# Editing a minibinder against Branchiostoma replication protein A 14 kDa subunit-like

The target was the replication protein A 14 kDa subunit-like protein from Branchiostoma.

Target sequence: MGEAFEQAKPRVNASMLPQHIGKFVCLLGEVMDVDPNGLMFAVKTSDGQRVQINLPEPLEEMVSGTVEIVGEVTNNCQVTCQSYILFGGDFDMNLYDEAIKLATEHSKYYPLSESSNF

Starting binder sequence: MRYIRIPVRAKSGEYILTLPVPESIPESAKELIRRLLRALAKAYSRGKEEEARRILKIIDEVVDSVKNQ

Computed backbone of the complex, before any changes:
């Protein structure tokens, strides 16, 4: 129950989004494309997949490099952004990916969903 | 509950990180935590404090998950 205050969102890859439709997740990725209207951009996640991020308001800053996104997964496996944190181009995705990969491979001990398959 | 103490060298200085873990956990969970702690130490030693902060959050989430099992 200590997870309810915005810090308990499951950290997921793109491949896990279908299992979290309608739920909030934490997704980390490298910004790829930013739509000219600022209402969406794409990220490449640590598992190499492209995820579209939808925004309720146009971006008012340049986004590039690594971003952490908290948002709700839509029925078509896009993410509606609630908030994001820019880490920029200096963020070492390999260090983060190593840790996420370890945790994901042992998902029994990592809270990726309400119902673990393990 | 027991505490694992990990010495860390960060840009802000040296300190000891204290991580509470359940006293009785499966060996595979211990191994996972050890591997994550190595990744954390690597990030700190390279001055990658934001990355270390994110790895530490992952470790906290793993420990919490183990406690709930």
């Amino acid at each position: 129950m200590g997870e309810a205050f915005e810090q308990a969102k499951p950290r997921v890859n793109a491949s896990m989004l279908p299992q979290h439709i309608g739920k909030f997740v934490c997704l980390l990725g490298e910004v790829m494309d930013v739509d000219p209207n600022g209402l969406m951009f794409a990220v490449k996640t640590s598992d190499g997949q492209r995820v579209q991020i939808n925004l309720p308001e146009p971006l008012e800053e340049m986004v590039s490099g690594t971003v952490e996104i908290v948002g709700e997964v839509t029925n078509n496996c896009q993410v509606t952004c609630q908030s994001y944190i820019l880490f920029g181009g200096d963020f070492d995705m390999n260090l983060y990916d190593e840790a996420i990969k370890l945790a994901t491979e042992h998902s029994k001990y990592y809270p990726l969903s309400e119902s673990s398959n393990f | 509950m027991r505490y694992i103490r990990i010495p860390v060298r960060a840009k802000s200085g040296e300190y000891i990180l204290t991580l509470p873990v359940p006293e009785s956990i499966p060996e595979s969970a211990k191994e996972l935590i050890r591997r994550l702690l190595r990744a954390l130490a690597k990030a700190y030693s390279r001055g990658k404090e934001e990355e270390a902060r994110r790895i530490l959050k992952i470790i906290d989430e793993v420990v919490d998950s183990v406690k709930n099992q």

Every structure and binding outcome described here was predicted by computer, not measured.

1. The first variant changed the binder's proline 26 to aspartate, lysine 48 to tyrosine and glutamate 61 to methionine. The proline had touched the target's Tyr109, the lysine its Asp90 and Leu95, and the glutamate its Arg11 and Tyr110. Predicted binding was greatly reduced, and the starting sequence remained the working design. No reliable pose emerged, so contacts could not explain the loss.

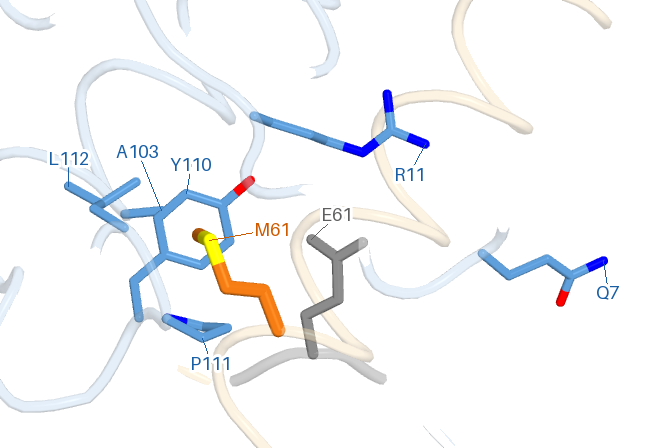
Glutamate 61 to methionine, overlaid on the earlier pose near target Arg11 and Tyr110, with the old side chain gray, the new one orange and target residues blue. The close-ups each come from a single predicted structure, whose polar contacts are dashed; a bond that most other predictions lack is treated as absent in the text.

2. Isoleucine 58 to phenylalanine was paired with glutamate 61 to tryptophan. The isoleucine had nestled among the target's Arg11, Tyr96, Ala99, Ile100 and Tyr110, while the glutamate formed a salt bridge with Arg11 and a hydrogen bond with Tyr110. The variant scored far below the working design. It could not be placed with confidence, so crowding by the two rings was only a guess.

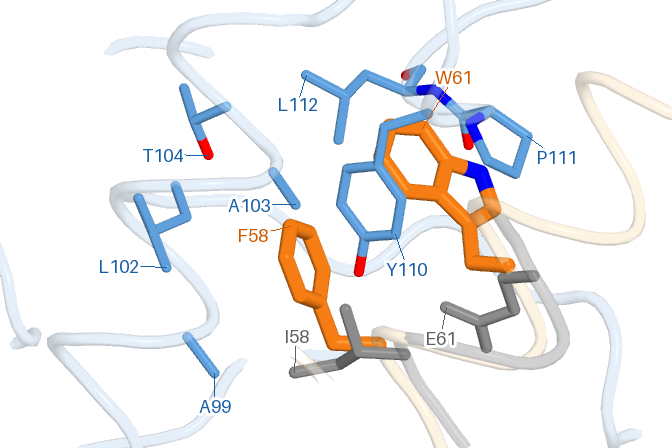
Isoleucine 58 to phenylalanine and glutamate 61 to tryptophan, overlaid on the earlier pose near target Ala99, Ala103 and Tyr110.

3. Next came arginine 46 to tyrosine and glutamine 69 to isoleucine. The arginine had grazed the target's Asp92 and Leu95, and the terminal glutamine had hydrogen-bonded to its Lys108 backbone and rested on Tyr109. Computed binding went down sharply. Isoleucine has no side-chain hydrogen bond to offer, but without a trustworthy pose neither edit could be blamed.

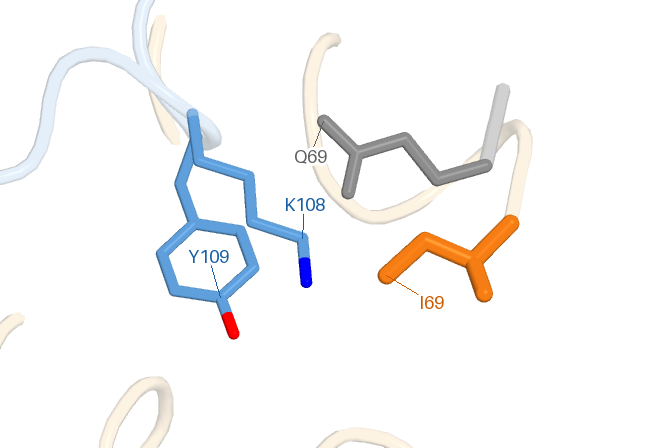
Glutamine 69 to isoleucine, overlaid on the earlier pose beside target Lys108 and Tyr109.

4. This variant combined alanine 29 to valine, arginine 54 to asparagine and glutamate 61 to aspartate. The alanine had touched the target's Tyr109, while the arginine and glutamate formed salt bridges with its Glu68 and Arg11, respectively. The result was a large predicted loss. The binder's placement was uncertain, leaving the cause open.

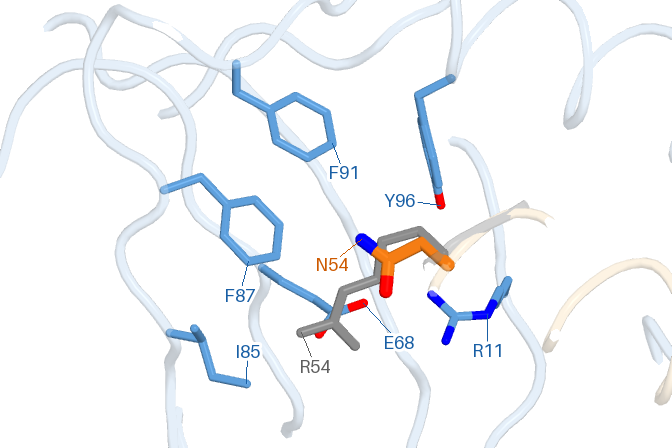
Arginine 54 to asparagine, overlaid on the earlier pose near target Glu68, Phe87, Phe91 and Tyr96.

5. The second helix received glutamate 51 to alanine and arginine 54 to glutamine. The glutamate had touched the target's Phe91 and hydrogen-bonded to its Asp92 backbone; the arginine had reached Glu68 across Phe87, Phe91 and Tyr96. Predicted binding was greatly improved, and this became the working design. Both replacements kept the packing while giving up those polar links, and binder Arg46 gained a salt bridge to target Asp92. Removing a negative charge beside Asp92 may have helped, though the edits were not tested separately.

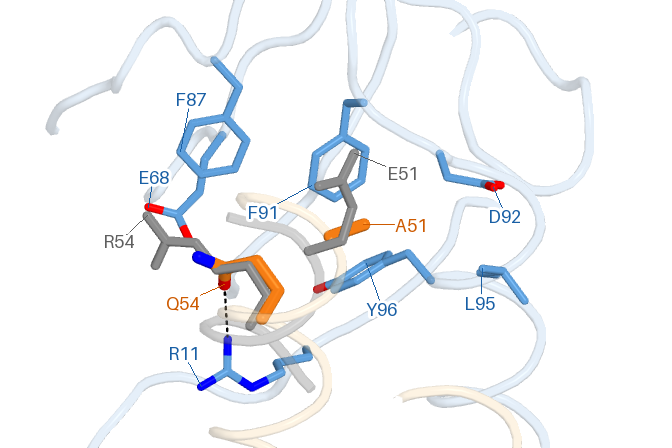
Arginine 54 to glutamine and glutamate 51 to alanine, with target Phe87, Phe91, Asp92 and Tyr96.

6. Leucine 32 to methionine came with glutamine 69 to glycine. The leucine, in the first helix, had lain against the target's Leu102, His106 and Tyr109, and the glutamine against Lys108 and Tyr109. Predicted binding was essentially unchanged, and the edits were not kept. The binder adopted a different pose, with methionine touching only His106 and glycine making no lasting contact. Similar scores can evidently hide different arrangements.

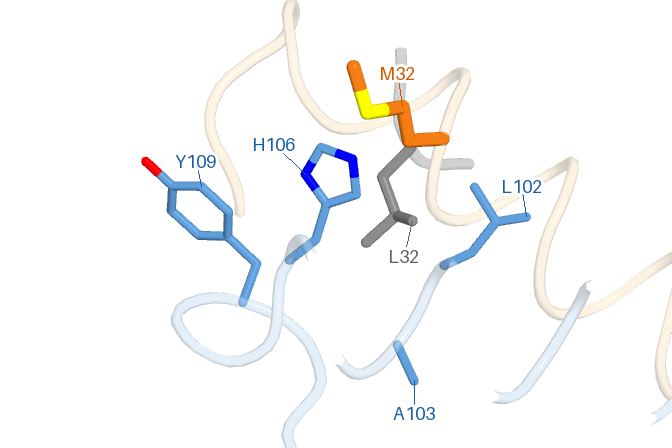
Leucine 32 to methionine, with target Leu102, His106 and Tyr109.

7. Around the loop between the helices, the edits were arginine 46 to leucine and lysine 48 to histidine. The old residues had formed salt bridges with the target's Asp92 and Asp90, respectively. Computed binding went up, and both edits joined the working design. Leucine only brushed Asp92, while histidine packed against it and made a hydrogen bond. A compact polar contact may have been worth more here than salt bridges from long, flexible side chains.

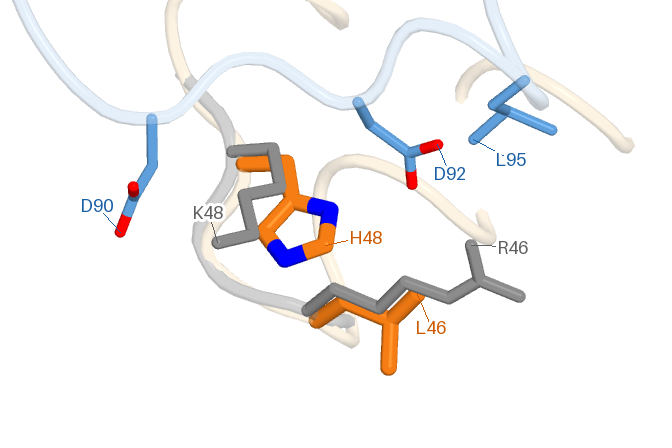
Lysine 48 to histidine and arginine 46 to leucine, with target Asp90, Asp92 and Leu95.

8. Alanine 39 to leucine, histidine 48 to tyrosine and isoleucine 58 to glutamine were tried together. The alanine had touched the target's Leu95, the histidine Asp92, and the isoleucine Arg11 and Ala99. The variant was far inferior by the score. In a different pose, leucine and tyrosine made only glancing contacts and glutamine had no steady partner. A polar side chain may have suited the greasy site at position 58 poorly, though any of the edits could have moved the binder.

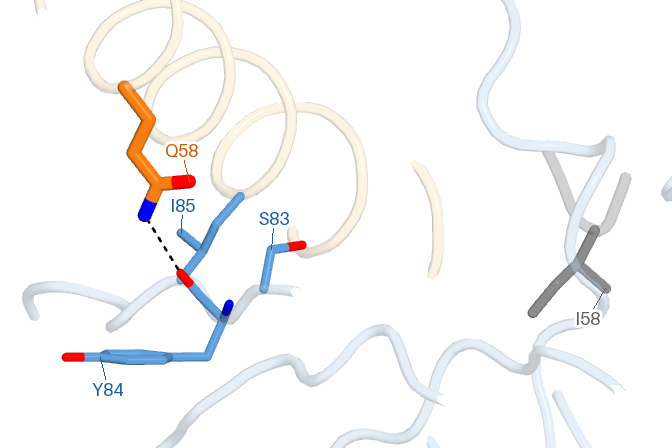
Isoleucine 58 to glutamine, with the old binder overlaid on the new pose near target Ser83, Tyr84 and Ile85.

9. Serine 28 to asparagine accompanied valine 62 to alanine. The serine had hydrogen-bonded to the target's Tyr109, and the valine had leaned on Tyr110. Computed binding fell steeply. Asparagine touched Tyr109 without the hydrogen bond, alanine hardly reached either ring, and binder Val66 lost Tyr109 too. The hold on these tyrosines had probably loosened.

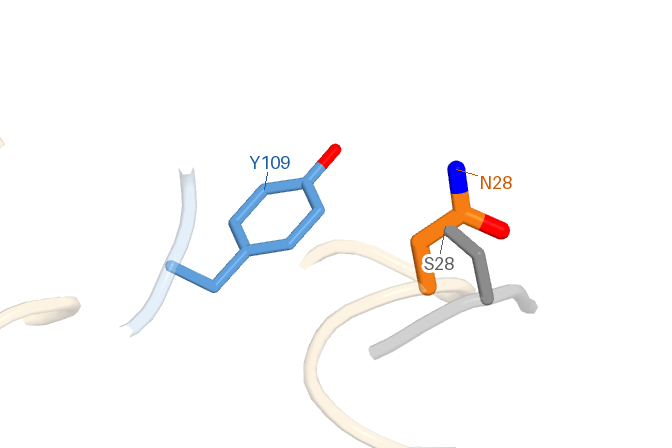
Serine 28 to asparagine, beside target Tyr109.

10. The next pair was leucine 36 to methionine and valine 62 to leucine. The old leucine had sat against the target's Ala99 and Leu102, and the valine against Tyr110. This variant scored far below the working design. Both replacements kept those partners, and binder Leu62 added Tyr109, while binder Ile58 traded target Ala99 for Tyr110. Such modest changes did not explain so large a loss.

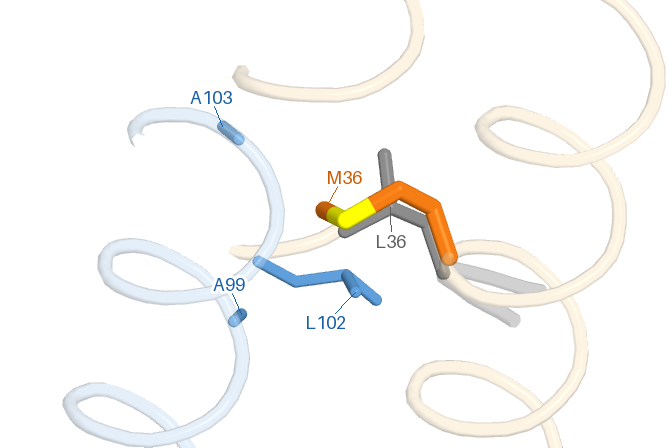
Leucine 36 to methionine, with target Ala99, Leu102 and Ala103.

11. This variant changed alanine 39 to proline, alanine 51 to serine and glutamine 54 to arginine. On the target, the first had touched Leu95, the second Phe91 and Asp92, and the third Phe87, Phe91 and Tyr96. Predicted binding was greatly reduced. The pose shifted: proline met Glu98, serine bonded to the Asp92 backbone but left Phe91, and arginine kept the aromatic contacts. Binder His48 also lost its hydrogen bond. Proline, which lacks a backbone NH, may have distorted the first helix.

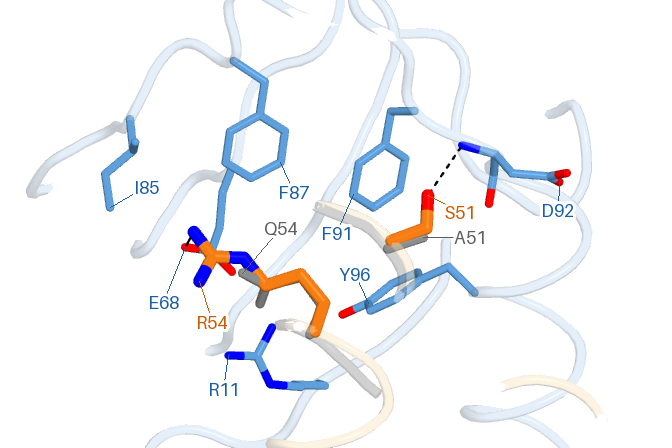
Glutamine 54 to arginine and alanine 51 to serine, with target Glu68, Phe87, Phe91 and Asp92.

12. Alanine 51 to threonine, glutamine 54 to arginine and lysine 57 to isoleucine all fell in the second helix. The alanine had touched the target's Phe91 and Asp92, the glutamine its aromatic cluster, and the lysine, faintly, Arg11. A predicted gain made this the working design. Threonine added Leu95 packing and a hydrogen bond to the Asp92 backbone, arginine paired with Glu68 despite the nearby Arg11, and isoleucine packed against Arg11. Removing the lysine's charge may have made the arginine easier to accommodate.

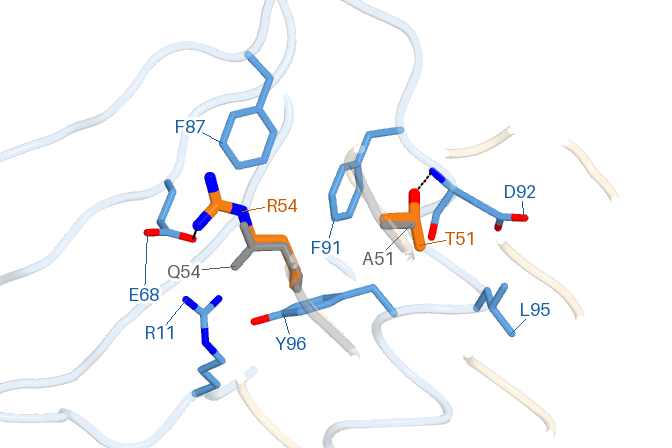
Glutamine 54 to arginine and alanine 51 to threonine, with target Arg11, Glu68, Phe91, Asp92 and Leu95.

13. Glutamate 50 to proline came with threonine 51 to serine and isoleucine 57 to aspartate. The glutamate had rested on the target's Phe87 and Phe91, the threonine on Phe91, Asp92 and Leu95, and the isoleucine on Arg11. Computed binding went far down. Proline kept both rings, but aspartate scarcely met Arg11, and serine lost Phe91 and Leu95 while retaining the hydrogen bond. Threonine's missing methyl group was plausibly part of the cost.

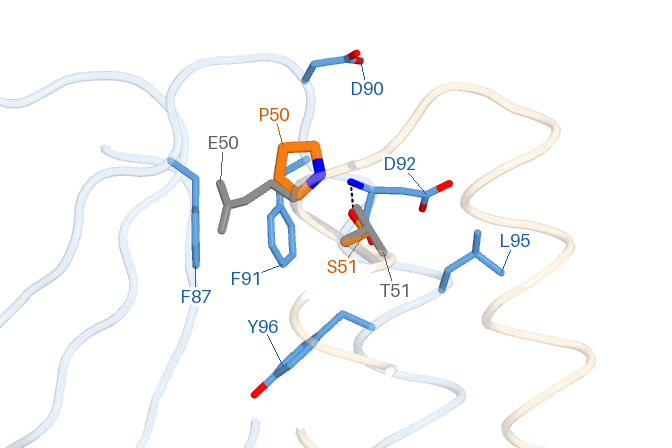
Threonine 51 to serine and glutamate 50 to proline, with target Phe87, Phe91, Asp92 and Leu95.

14. Arginine 54 to glutamine and isoleucine 57 to arginine moved a positive charge one turn along the helix. The old arginine had paired with the target's Glu68, and the isoleucine had touched Arg11. The variant was inferior by the score. Glutamine kept the aromatic packing, and the new arginine took over the salt bridge, again close to Arg11. Losing isoleucine's uncharged contact may have mattered, as may binder Ile58 parting from target Ile100.

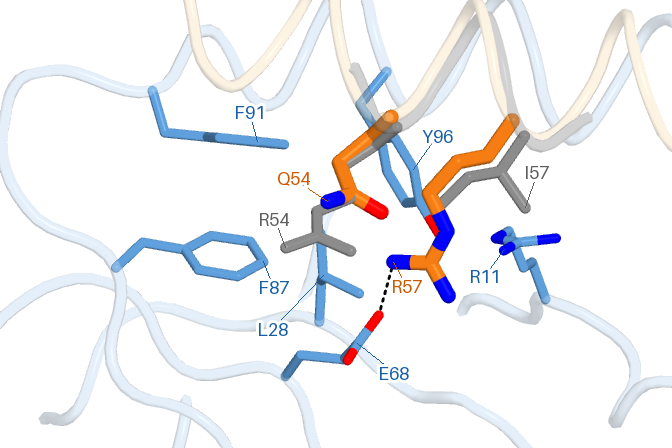
Arginine 54 to glutamine and isoleucine 57 to arginine, with target Arg11, Glu68 and Tyr96.

15. Leucine 32 to isoleucine was combined with valine 62 to leucine. The old leucine had contacted the target's Leu102, His106 and Tyr109, and the valine Tyr109 and Tyr110. Predicted binding was reduced. Isoleucine swapped Tyr109 for Glu105, the new leucine turned to Ala103 and His106, and binder Ser28 and Ala29 both lost Tyr109. Fresh contacts elsewhere apparently did not make up for releasing that ring.

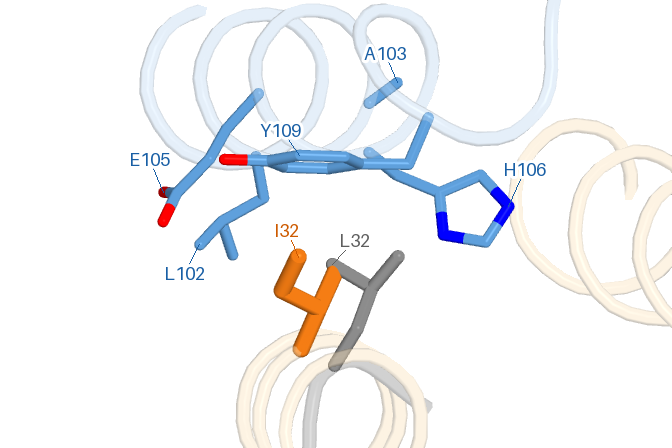
Leucine 32 to isoleucine, with target Leu102, Glu105, His106 and Tyr109.

16. Here the edits were serine 28 to methionine and valine 62 to leucine. The serine had hydrogen-bonded to the target's Tyr109, and the valine had touched Tyr109 and Tyr110. The variant scored below the working design. Both replacements packed against Tyr109, but binder Leu32, Ser65 and Gln69 no longer did. The serine's hydrogen bond was also gone, and the disturbed fit around this tyrosine may have outweighed new hydrogen bonds nearby.

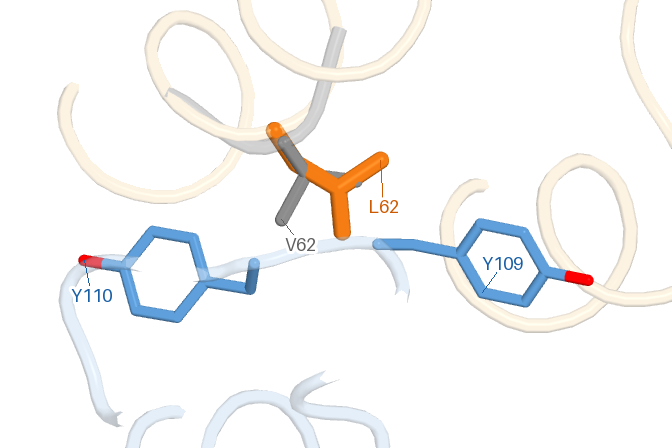
Valine 62 to leucine, with target Tyr109 and Tyr110.

17. This variant carried alanine 39 to arginine, leucine 46 to isoleucine and arginine 54 to lysine. The alanine and leucine had skimmed the target's Leu95 and Asp92, while the arginine engaged Glu68 and the aromatic cluster. A large predicted loss followed. Lysine and isoleucine kept their predecessors' partners, and binder Arg39 gained a salt bridge to target Glu98. However, the pose shifted, breaking binder His48's hydrogen bond and separating binder Ile57 and Ile58 from target Arg11. Bulk at position 39 was a possible cause.

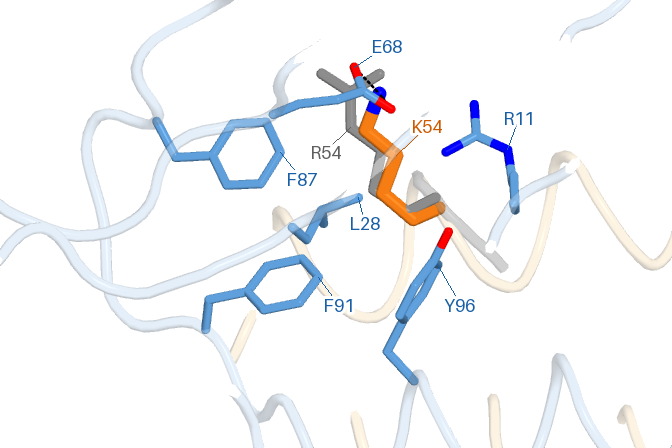
Arginine 54 to lysine, with target Arg11, Glu68, Phe87, Phe91 and Tyr96.

18. Glutamate 50 to lysine and glutamate 61 to lysine reversed two charges. The first glutamate had lain on the target's Phe87 and Phe91, the second on Tyr110 and Leu112. Computed binding dropped sharply. The lysines gained hydrogen bonds to the target's backbone at Phe87 and Pro111, but binder Ile58, Val62 and Ser65 each lost a packing partner. A more positive helix may have been unwelcome near target Arg11.

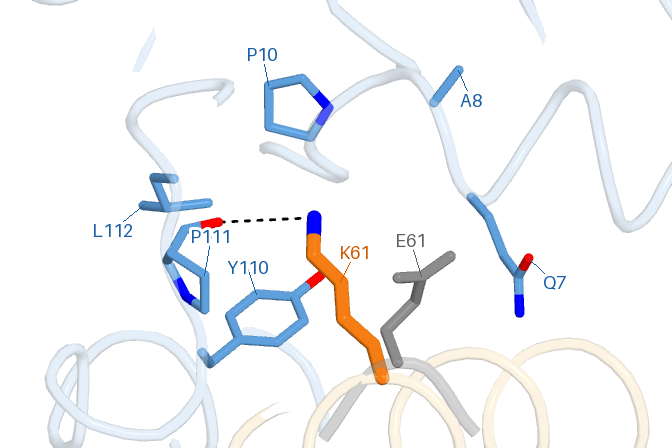
Glutamate 61 to lysine, with target Tyr110, Pro111 and Leu112.

19. Histidine 48 to asparagine joined isoleucine 58 to phenylalanine and serine 65 to tyrosine. The histidine had bonded to the target's Asp92, the isoleucine had touched Arg11, Ala99 and Ile100, and the serine Tyr109 and Pro111. By the score, the variant was far inferior. Phenylalanine added Ala103 and Tyr110, but asparagine lost the hydrogen bond and tyrosine traded Tyr109 for Tyr110. Binder Leu32, Ile57 and Glu61 also lost contacts, suggesting that the larger rings displaced their neighbors.

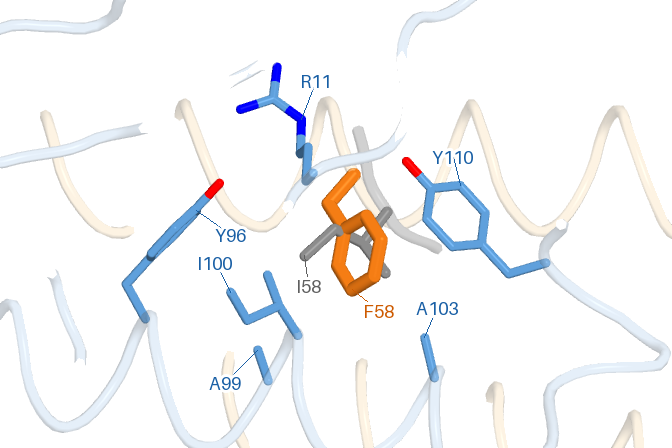
Isoleucine 58 to phenylalanine, with target Arg11, Ala99, Ile100, Ala103 and Tyr110.

The best design overall was variant 12, which scored far above the start and had a confidently predicted interface. It differed from the starting binder in carrying Leu46, His48, Thr51 and Ile57, with position 54 back at its original arginine.

Final binder sequence: MRYIRIPVRAKSGEYILTLPVPESIPESAKELIRRLLRALAKAYSLGHEETARRILIIIDEVVDSVKNQ

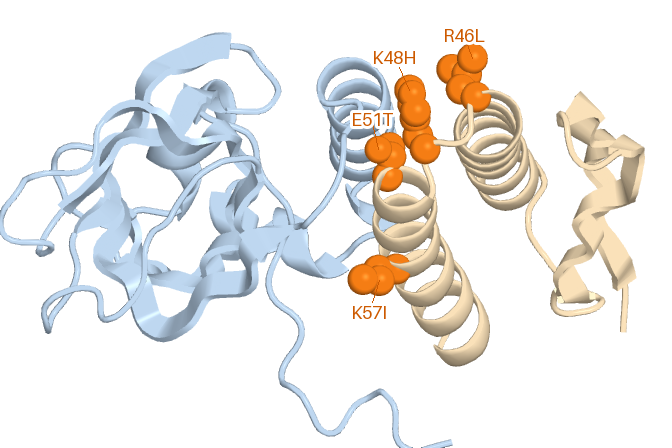
The whole final complex, with the target pale blue, the binder pale orange and side chains that differ from the start as orange spheres.

For this target, the predictions favor two helices that cover its Leu95, Ala99, Ile100 and Leu102 with medium-sized aliphatic side chains, supplied by binder Leu32, Leu36, Ile55 and Ile58. At one end, they favor a close fit around target Tyr109 and Tyr110, with a hydrogen bond from binder Ser28 and packing from the compact Ala29, Val62, Ser65 and Val66.

At the other end, they favor uncharged hydrogen-bonding partners for target Asp92, such as binder His48 and Thr51, the latter also packing against Phe91 and Leu95. Binder position 54 suits a long side chain lying across target Phe87, Phe91 and Tyr96. The best combination placed arginine there, reaching Glu68, with a nonpolar residue at binder position 57 beside target Arg11.

The predictions disfavored variants that enlarged binder position 39, resized 62, replaced Ile58 or Glu61, put serine at 51 or introduced proline into a helix. These edits always came with others, so each warning is an inference. Extra salt bridges and hydrogen bonds were no guarantee of a predicted gain, particularly when the surrounding packing was lost.